Q: A tryptophan on a helix, beside a stretch of hydrophobic strand, marks this site on an archaeal ABM domain-containing protein. The binder is a nanobody, and both chains are numbered sequentially.

Target: MNSVKDSLWLETVVCSARKGVDARLERMLEARQEMRRRTEGCVRAWVSRSMDGQPMFLLQAIYEDQESWHRSAKRVADELDSRDGGIETLLGGPPLVGIFSLDPSNLDLGKA

Starting nanobody: EVQLQESGGGLVQAGGSLRLSCAASGSISDFLQIGWYRQAPGKQREVVAVITLDGTKWYVDSVKGRFTISRDNAKNTVYLQMNSLKPEDTAVYYCNVKILSSSGESEWGKGTLVTVSS

How do they meet?

A: All structures and binding outcomes here are computed rather than measured. That tryptophan, target W69, touches binder L32 in CDR1, L53 in CDR2 and L100 in CDR3. Binder W58 lies against the target loop around P94, while binder D54 and framework D61 form salt bridges with target R36 and R18, respectively. Each trial mutates the template, meaning the best nanobody so far.

Q: Take L53F and G55V in CDR2. L53 rests on target W69 and A73, while G55 grazes A77 and D81. Would this variant improve on the template?

A: No, it is a predicted setback. F53 adds target H70, but binder D54 loses its packing on A73 and V76 and sits near the like-charged target E11. Either mutation could be displacing it.

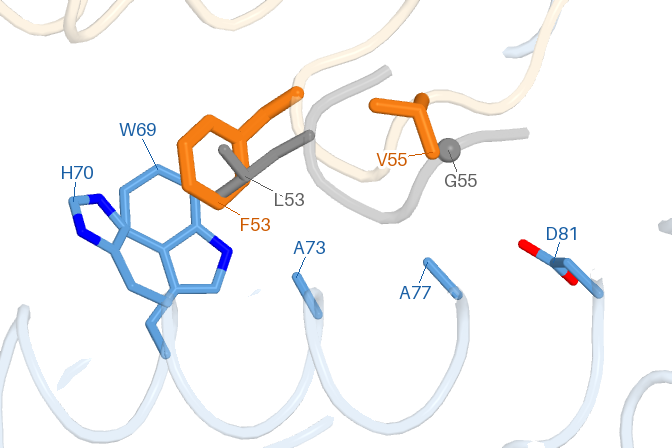
L53F and G55V near target W69, H70, A73, A77 and D81, with old side chains gray, new ones orange and target residues blue. Only one of the repeated predictions is pictured each time, with dashes for its possible hydrogen bonds; the discussion ignores those that don't recur across predictions.

Q: S29 in CDR1, G55 and K98 in CDR3 only brush the target, while L100 contacts its W9 and W69. What do S29T, G55I, K98L and L100M do to binding?

A: They weaken predicted binding sharply. No reliable pose emerges, so contacts cannot identify the cause.

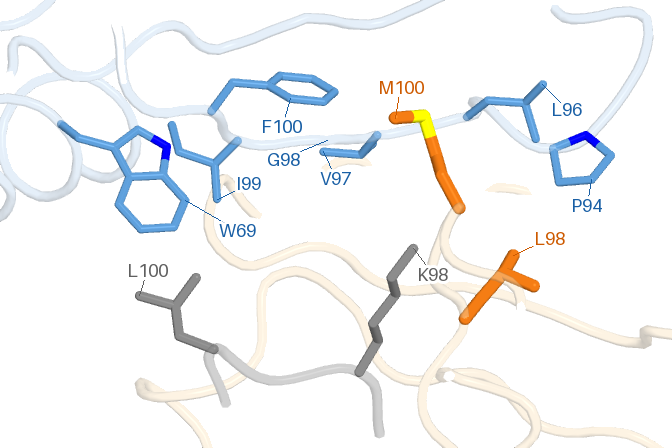
L100M and K98L laid onto the earlier pose, near target W69, V97 and I99.

Q: W58 in CDR2 covers target L91, G93 and P94 and hydrogen-bonds to the G93 backbone. Does W58Q, together with G55K, reduce binding?

A: Yes, the predicted loss is large, and the binder's placement is uncertain. Glutamine may be a poor substitute for a broad ring against this loop, though G55K could also be responsible.

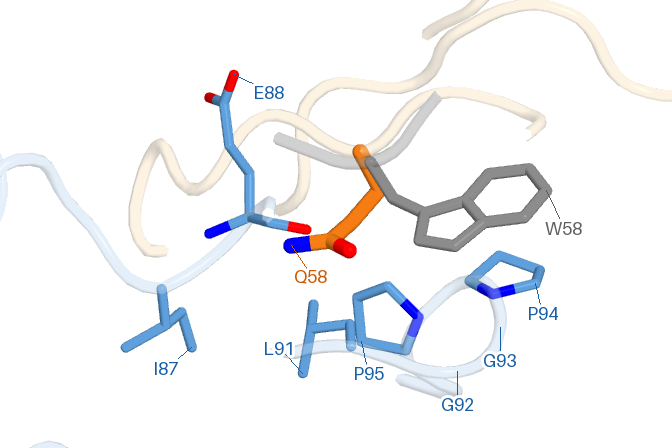
W58Q laid onto the earlier pose, near target L91, G93 and P94.

Q: S29 skims target H70, and T52 in CDR2 hardly reaches P95 and V97. Is the binder worse than the template after S29E and T52I?

A: No, it is predicted to bind better, and both mutations carry forward. I52 packs against target P95 and V97, while E29 still only skims H70. A better hydrophobic fit at 52 is the likely reason, although it is not tested alone and binder W58 loses its hydrogen bond.

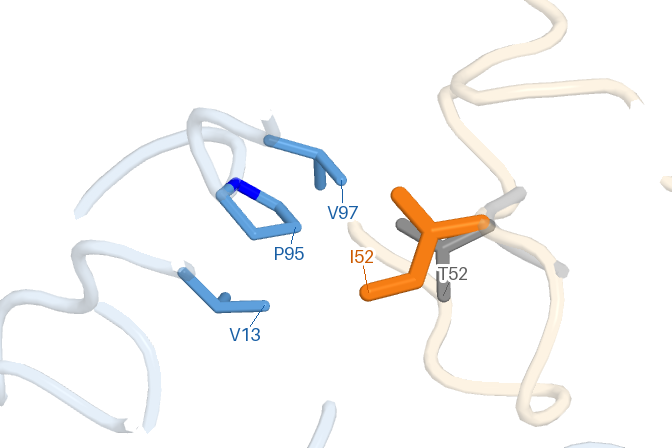
T52I beside target V13, P95 and V97.

Q: In CDR2, D54 pairs with target R36, touches A73 and V76, and bonds backbone to backbone with A77. Y59 leans on target E88. Would D54K with Y59W be an improvement?

A: No, it is a major predicted setback, with no dependable pose. Lysine would put a positive charge beside target R36, a plausible penalty that cannot be separated from Y59W.

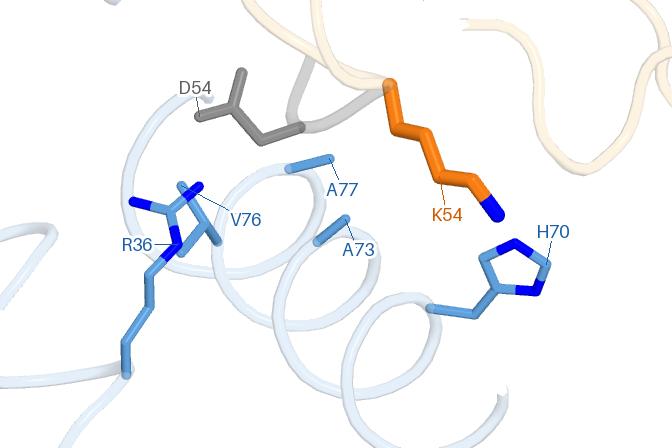
D54K laid onto the earlier pose, near target R36, A73, V76 and A77.

Q: L32 touches target W69, V97 and I99, V50 in CDR2 touches P94, and I52 touches P95 and V97. What do L32M, V50I and I52G do, along with G55V?

A: They greatly weaken modelled binding and leave the pose unresolved. Removing the side chain at 52 presumably sacrifices hydrophobic packing, but the other mutations may contribute.

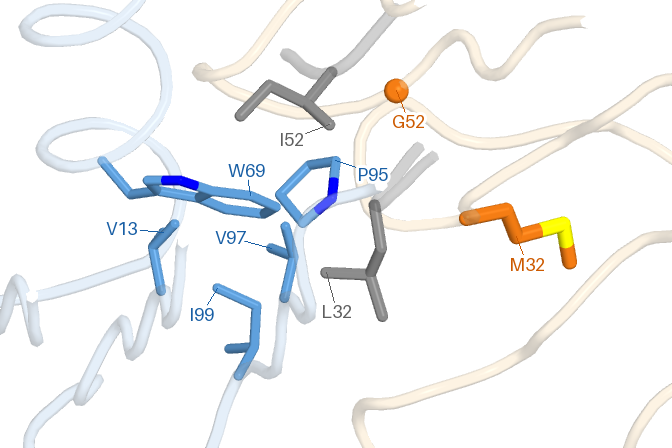
L32M and I52G with target W69, P95, V97 and I99.

Q: With L32 still on target W69, V97 and I99, and Y59 on E88, do L32I and Y59R reduce binding?

A: No, they increase predicted binding, and this becomes the template. R59 makes a salt bridge and a backbone hydrogen bond with target E88. I32 keeps target V97 and I99 but leaves W69, and binder W58 regains its hydrogen bond. The new charge pair probably helps, though the mutations share the credit.

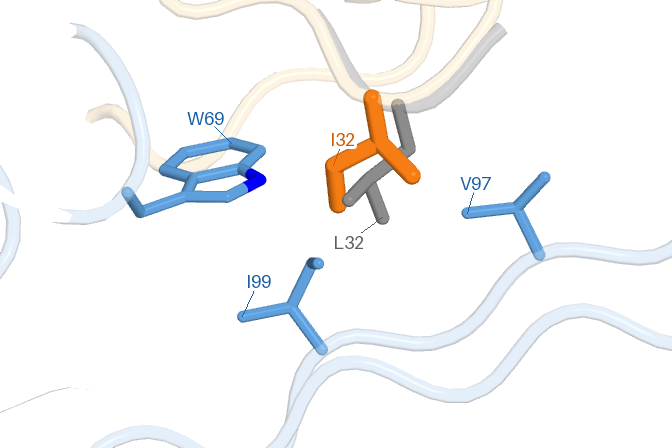
L32I beside target W69, V97 and I99.

Q: G55 lies near target A77 and D81, and its neighbor T56 rests on I87. Is the binder worse after G55N and T56D?

A: Yes, it is expected to bind far worse. N55 contacts target A77, but D56 gives up I87 and approaches D81. Trading a hydrophobic contact for repulsion between acids may explain the drop.

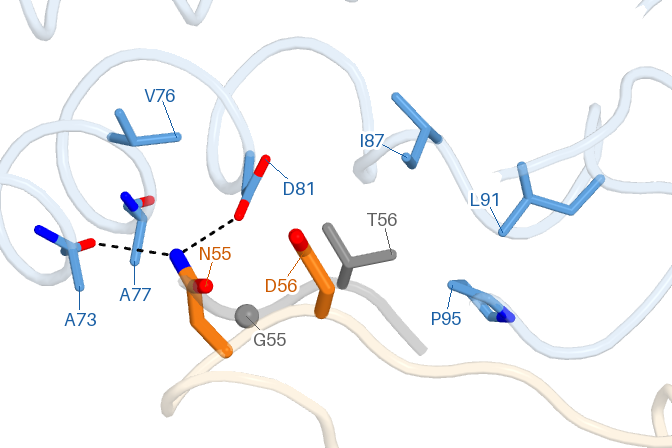
T56D and G55N near target A77, D81 and I87.

Q: Suppose G55N comes with L53I instead, where L53 touches target W69, H70 and A73. Would that improve on the template?

A: No, it is a lateral change in the predictions, and the template stays. I53 keeps those contacts and N55 touches target A77, while binder D54 loses its backbone bond. Asparagine is tolerable here, which points toward T56D as the previous trial's main problem.

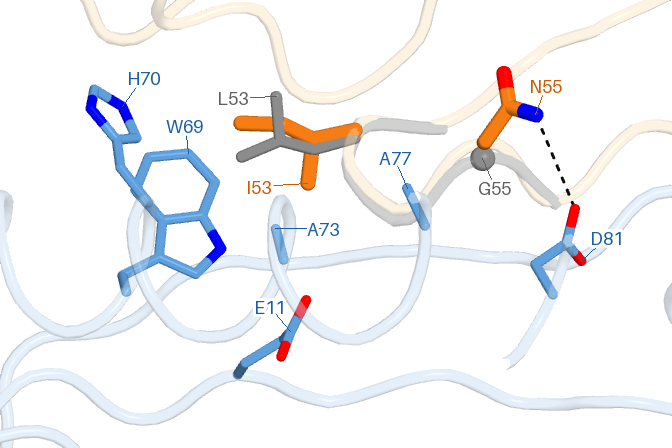
L53I and G55N near target W69, H70, A73 and A77.

Q: F31 in CDR1 just grazes target W69, while I52 sits on P95 and V97. What do F31P and I52Y do?

A: Nothing notable; predicted binding holds steady, and neither is kept. P31 has no lasting contact. Y52 preserves the packing and hydrogen-bonds to the target's P95 backbone, while binder W58 loses its bond to G93. Position 52 apparently has room for a ring.

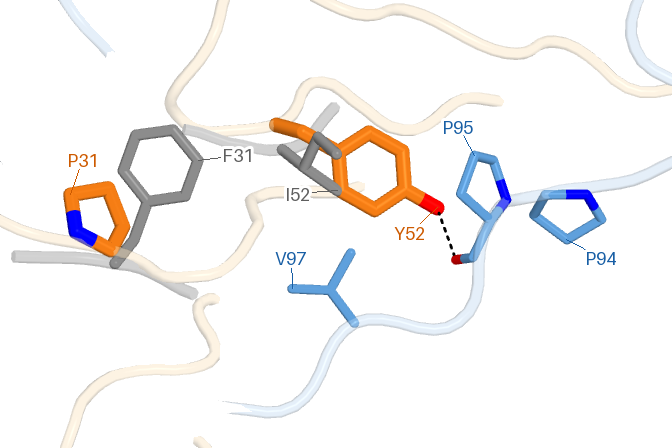
I52Y and F31P with target P94, P95 and V97.

Q: I32 contacts target V97 and I99, and L53 contacts W69, H70 and A73. Do I32L and L53F reduce binding?

A: No, computed binding holds, leaving the template unchanged. L32 trades target V97 for W69, and F53 leaves H70 while reaching E11, V13 and V97. Binder D54 and R59 lose backbone hydrogen bonds, perhaps offsetting the wider packing.

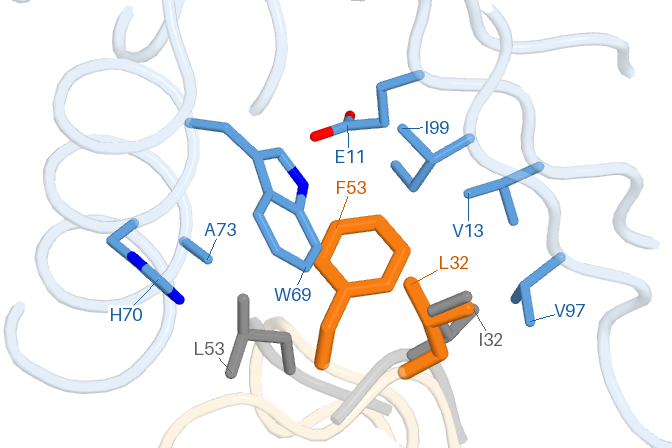
L53F and I32L among target E11, V13, W69, V97 and I99.

Q: D30 in CDR1 hydrogen-bonds to target Q66 and H70, and W58 lies along L91, G93 and P94. Is the binder worse after D30Y and W58L?

A: Yes, it is predicted to bind much worse, with no trustworthy pose. As with W58Q, losing the large ring is a suspect, but this trial alone cannot clear D30Y.

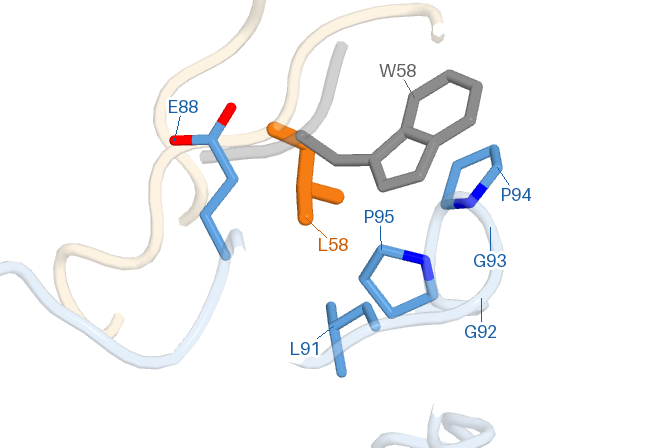
W58L beside target L91, G93, P94 and P95.

Q: L53 sits against target W69, H70 and A73, and R59 pairs with E88. Would adopting L53E and R59I help?

A: No, the predictions show a setback. E53 hydrogen-bonds to target W69 but loses H70 and A73, and I59 touches E88 without a salt bridge. Reduced packing and the missing charge pair could both matter.

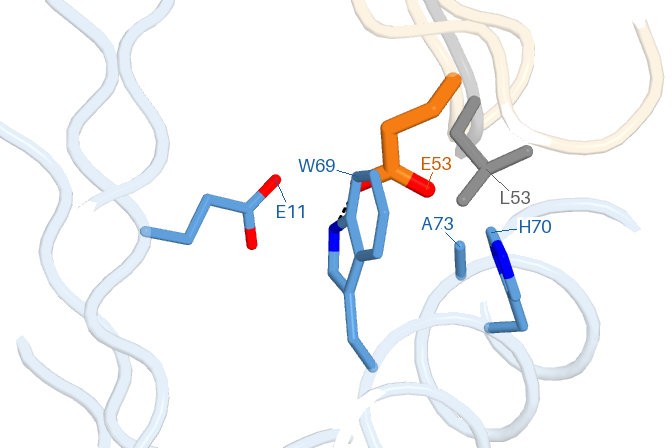
L53E near target E11, W69, H70 and A73.

Q: D30 bonds to target Q66 and H70, and L53 touches W69, H70 and A73. In CDR3, K98 and E105 have no stable contact. What do D30Y, L53F, K98R and E105G do?

A: They strengthen predicted binding, and all enter the template. Y30 keeps target H70, F53 spreads across E11, V13, W69, A73 and V97, and R98 hydrogen-bonds to the V97 backbone. G105 makes no steady contact, while binder E29 gains a salt bridge with target K74. The gain may have several sources. Since D30Y is tolerated here, W58L looks the likelier cause of that earlier loss.

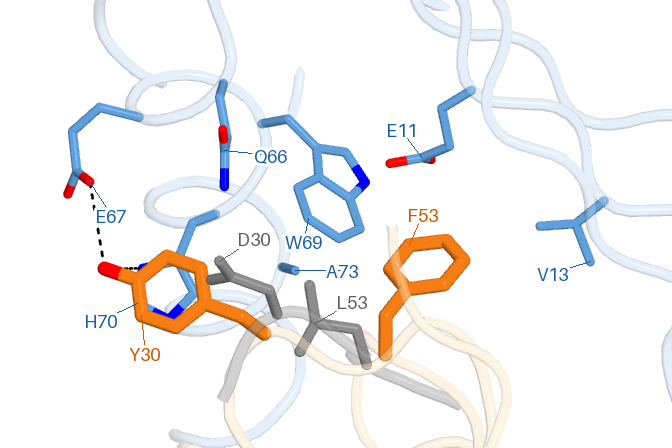
L53F and D30Y among target E11, V13, Q66, W69 and H70.

Q: Now Y30 holds target H70, G55 skirts A77 and D81, R98 bonds to V97, and L100 touches W9, Q66, W69 and I99. Do Y30W, G55L, R98W and L100Y reduce binding?

A: Yes, modelled binding falls steeply. W30 adds target W9 and Q66, but Y100 retains only W9, W98 loses the hydrogen bond, and binder E29 loses its salt bridge. The bulkier side chains together may shift the binder out of place.

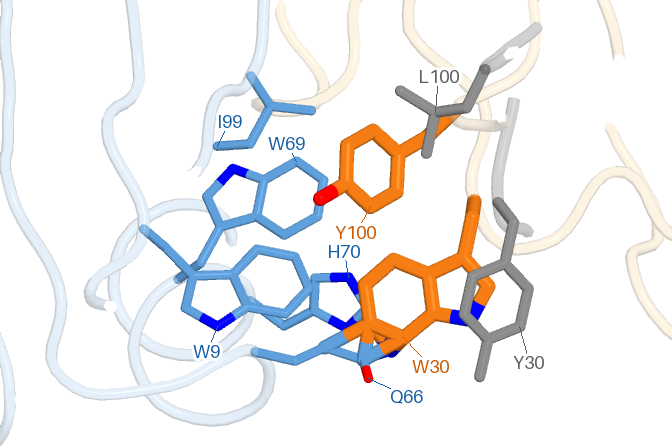
Y30W and L100Y near target W9, Q66, W69 and H70, with the old binder laid onto the new pose.

Q: Y30 contacts target H70 and R59 pairs with E88, while G105 and S106 in CDR3 have no steady partner. Is the binder worse after Y30D, R59Y, G105K and S106E?

A: Yes, it is expected to bind worse. D30 bonds to target Q66 and H70, but Y59 scarcely reaches E88, and binder F53 loses A73. The missing salt bridge is a plausible cause, as with R59I.

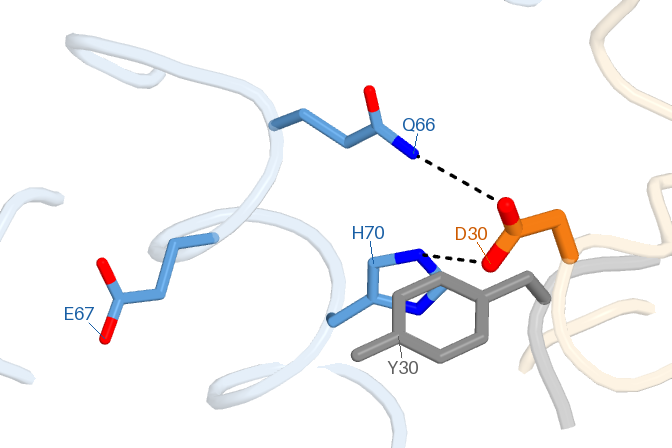
Y30D beside target Q66, E67 and H70.

Q: Binder Q33 in CDR1 lightly touches target P95 and V97, and D54 still engages R36, A73, V76 and A77. Would Q33R with D54R improve on the template?

A: No, it is a severe predicted setback. R33 only grazes target V97. R54 finds a salt bridge with target E11 and a hydrogen bond to the target's own Q33, but sits near the positive R36. Binder E29 and I32 also lose contacts, so the new pairing probably comes at the cost of repulsion and a poorer overall fit.

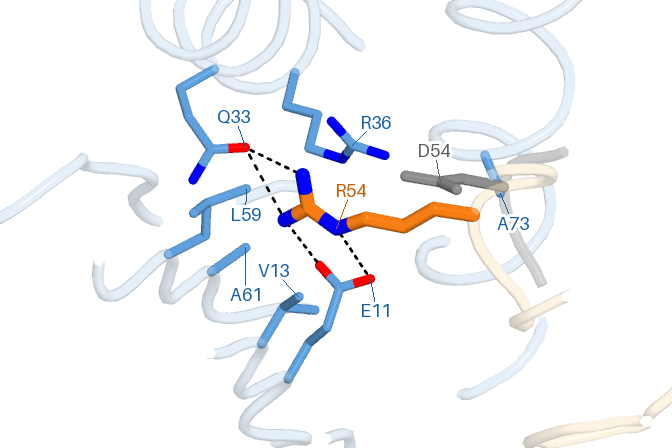
D54R among target E11, V13, Q33, R36 and L59.

Q: G55 brushes target A77 and D81, T56 rests on I87, W58 covers G93 through P95, and L100 touches W9, Q66, W69 and I99. What do G55Q, T56P, W58Y and L100N do?

A: They weaken predicted binding drastically, and no clear pose remains. Several packing residues change at once and proline may distort CDR2, so no single cause can be assigned.

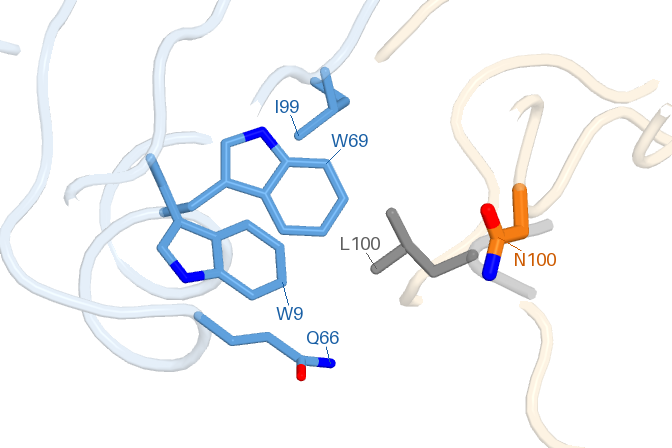
L100N laid onto the earlier pose, near target W9, Q66, W69 and I99.

Q: Which design comes out best overall?

A: The template carrying S29E, D30Y, L32I, T52I, L53F, Y59R, K98R and E105G. It is predicted to bind far better than the start, with a confidently modelled interface.

Its sequence: EVQLQESGGGLVQAGGSLRLSCAASGSIEYFIQIGWYRQAPGKQREVVAVIIFDGTKWRVDSVKGRFTISRDNAKNTVYLQMNSLKPEDTAVYYCNVRILSSSGGSEWGKGTLVTVSS

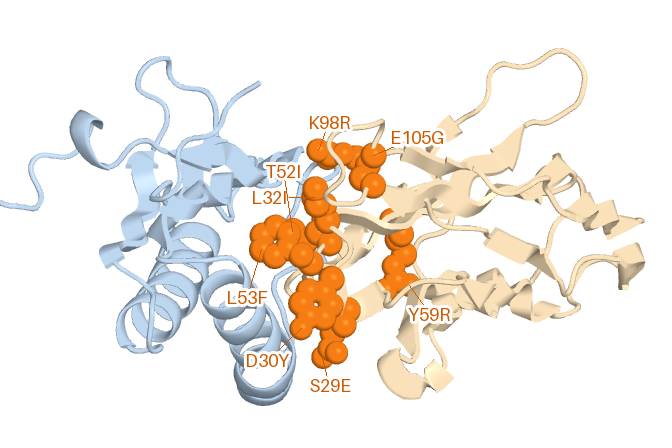
The whole final complex, with the target pale blue, the binder pale orange and side chains that differ from the start as orange spheres.

Q: What does this target want from a binder?

A: The predictions favor a hydrophobic center, much of it supplied by CDR2. That means isoleucine or tyrosine at 52 against target P95 and V97, and phenylalanine, leucine or isoleucine at 53 against W69 and A73. Binder W58 covers the target loop around P94, and T56 meets I87. From the other loops, isoleucine or leucine at 32 reaches target I99, and L100 contacts W9 and W69.

Around that center, they favor matched charges: binder D54 with target R36, R59 with E88, E29 with K74, and the unvaried D61 with R18. Binder Y30 and R98 add hydrogen bonds to target H70 and the V97 backbone.

They argue against a positive charge at 54, an acid at 53 or 56, stripping the side chain from 52, and replacing W58, R59 or L100. Glycine is the safest choice at 55, where only asparagine appears in a variant that holds level. Because every trial combines mutations, each of these preferences remains an inference.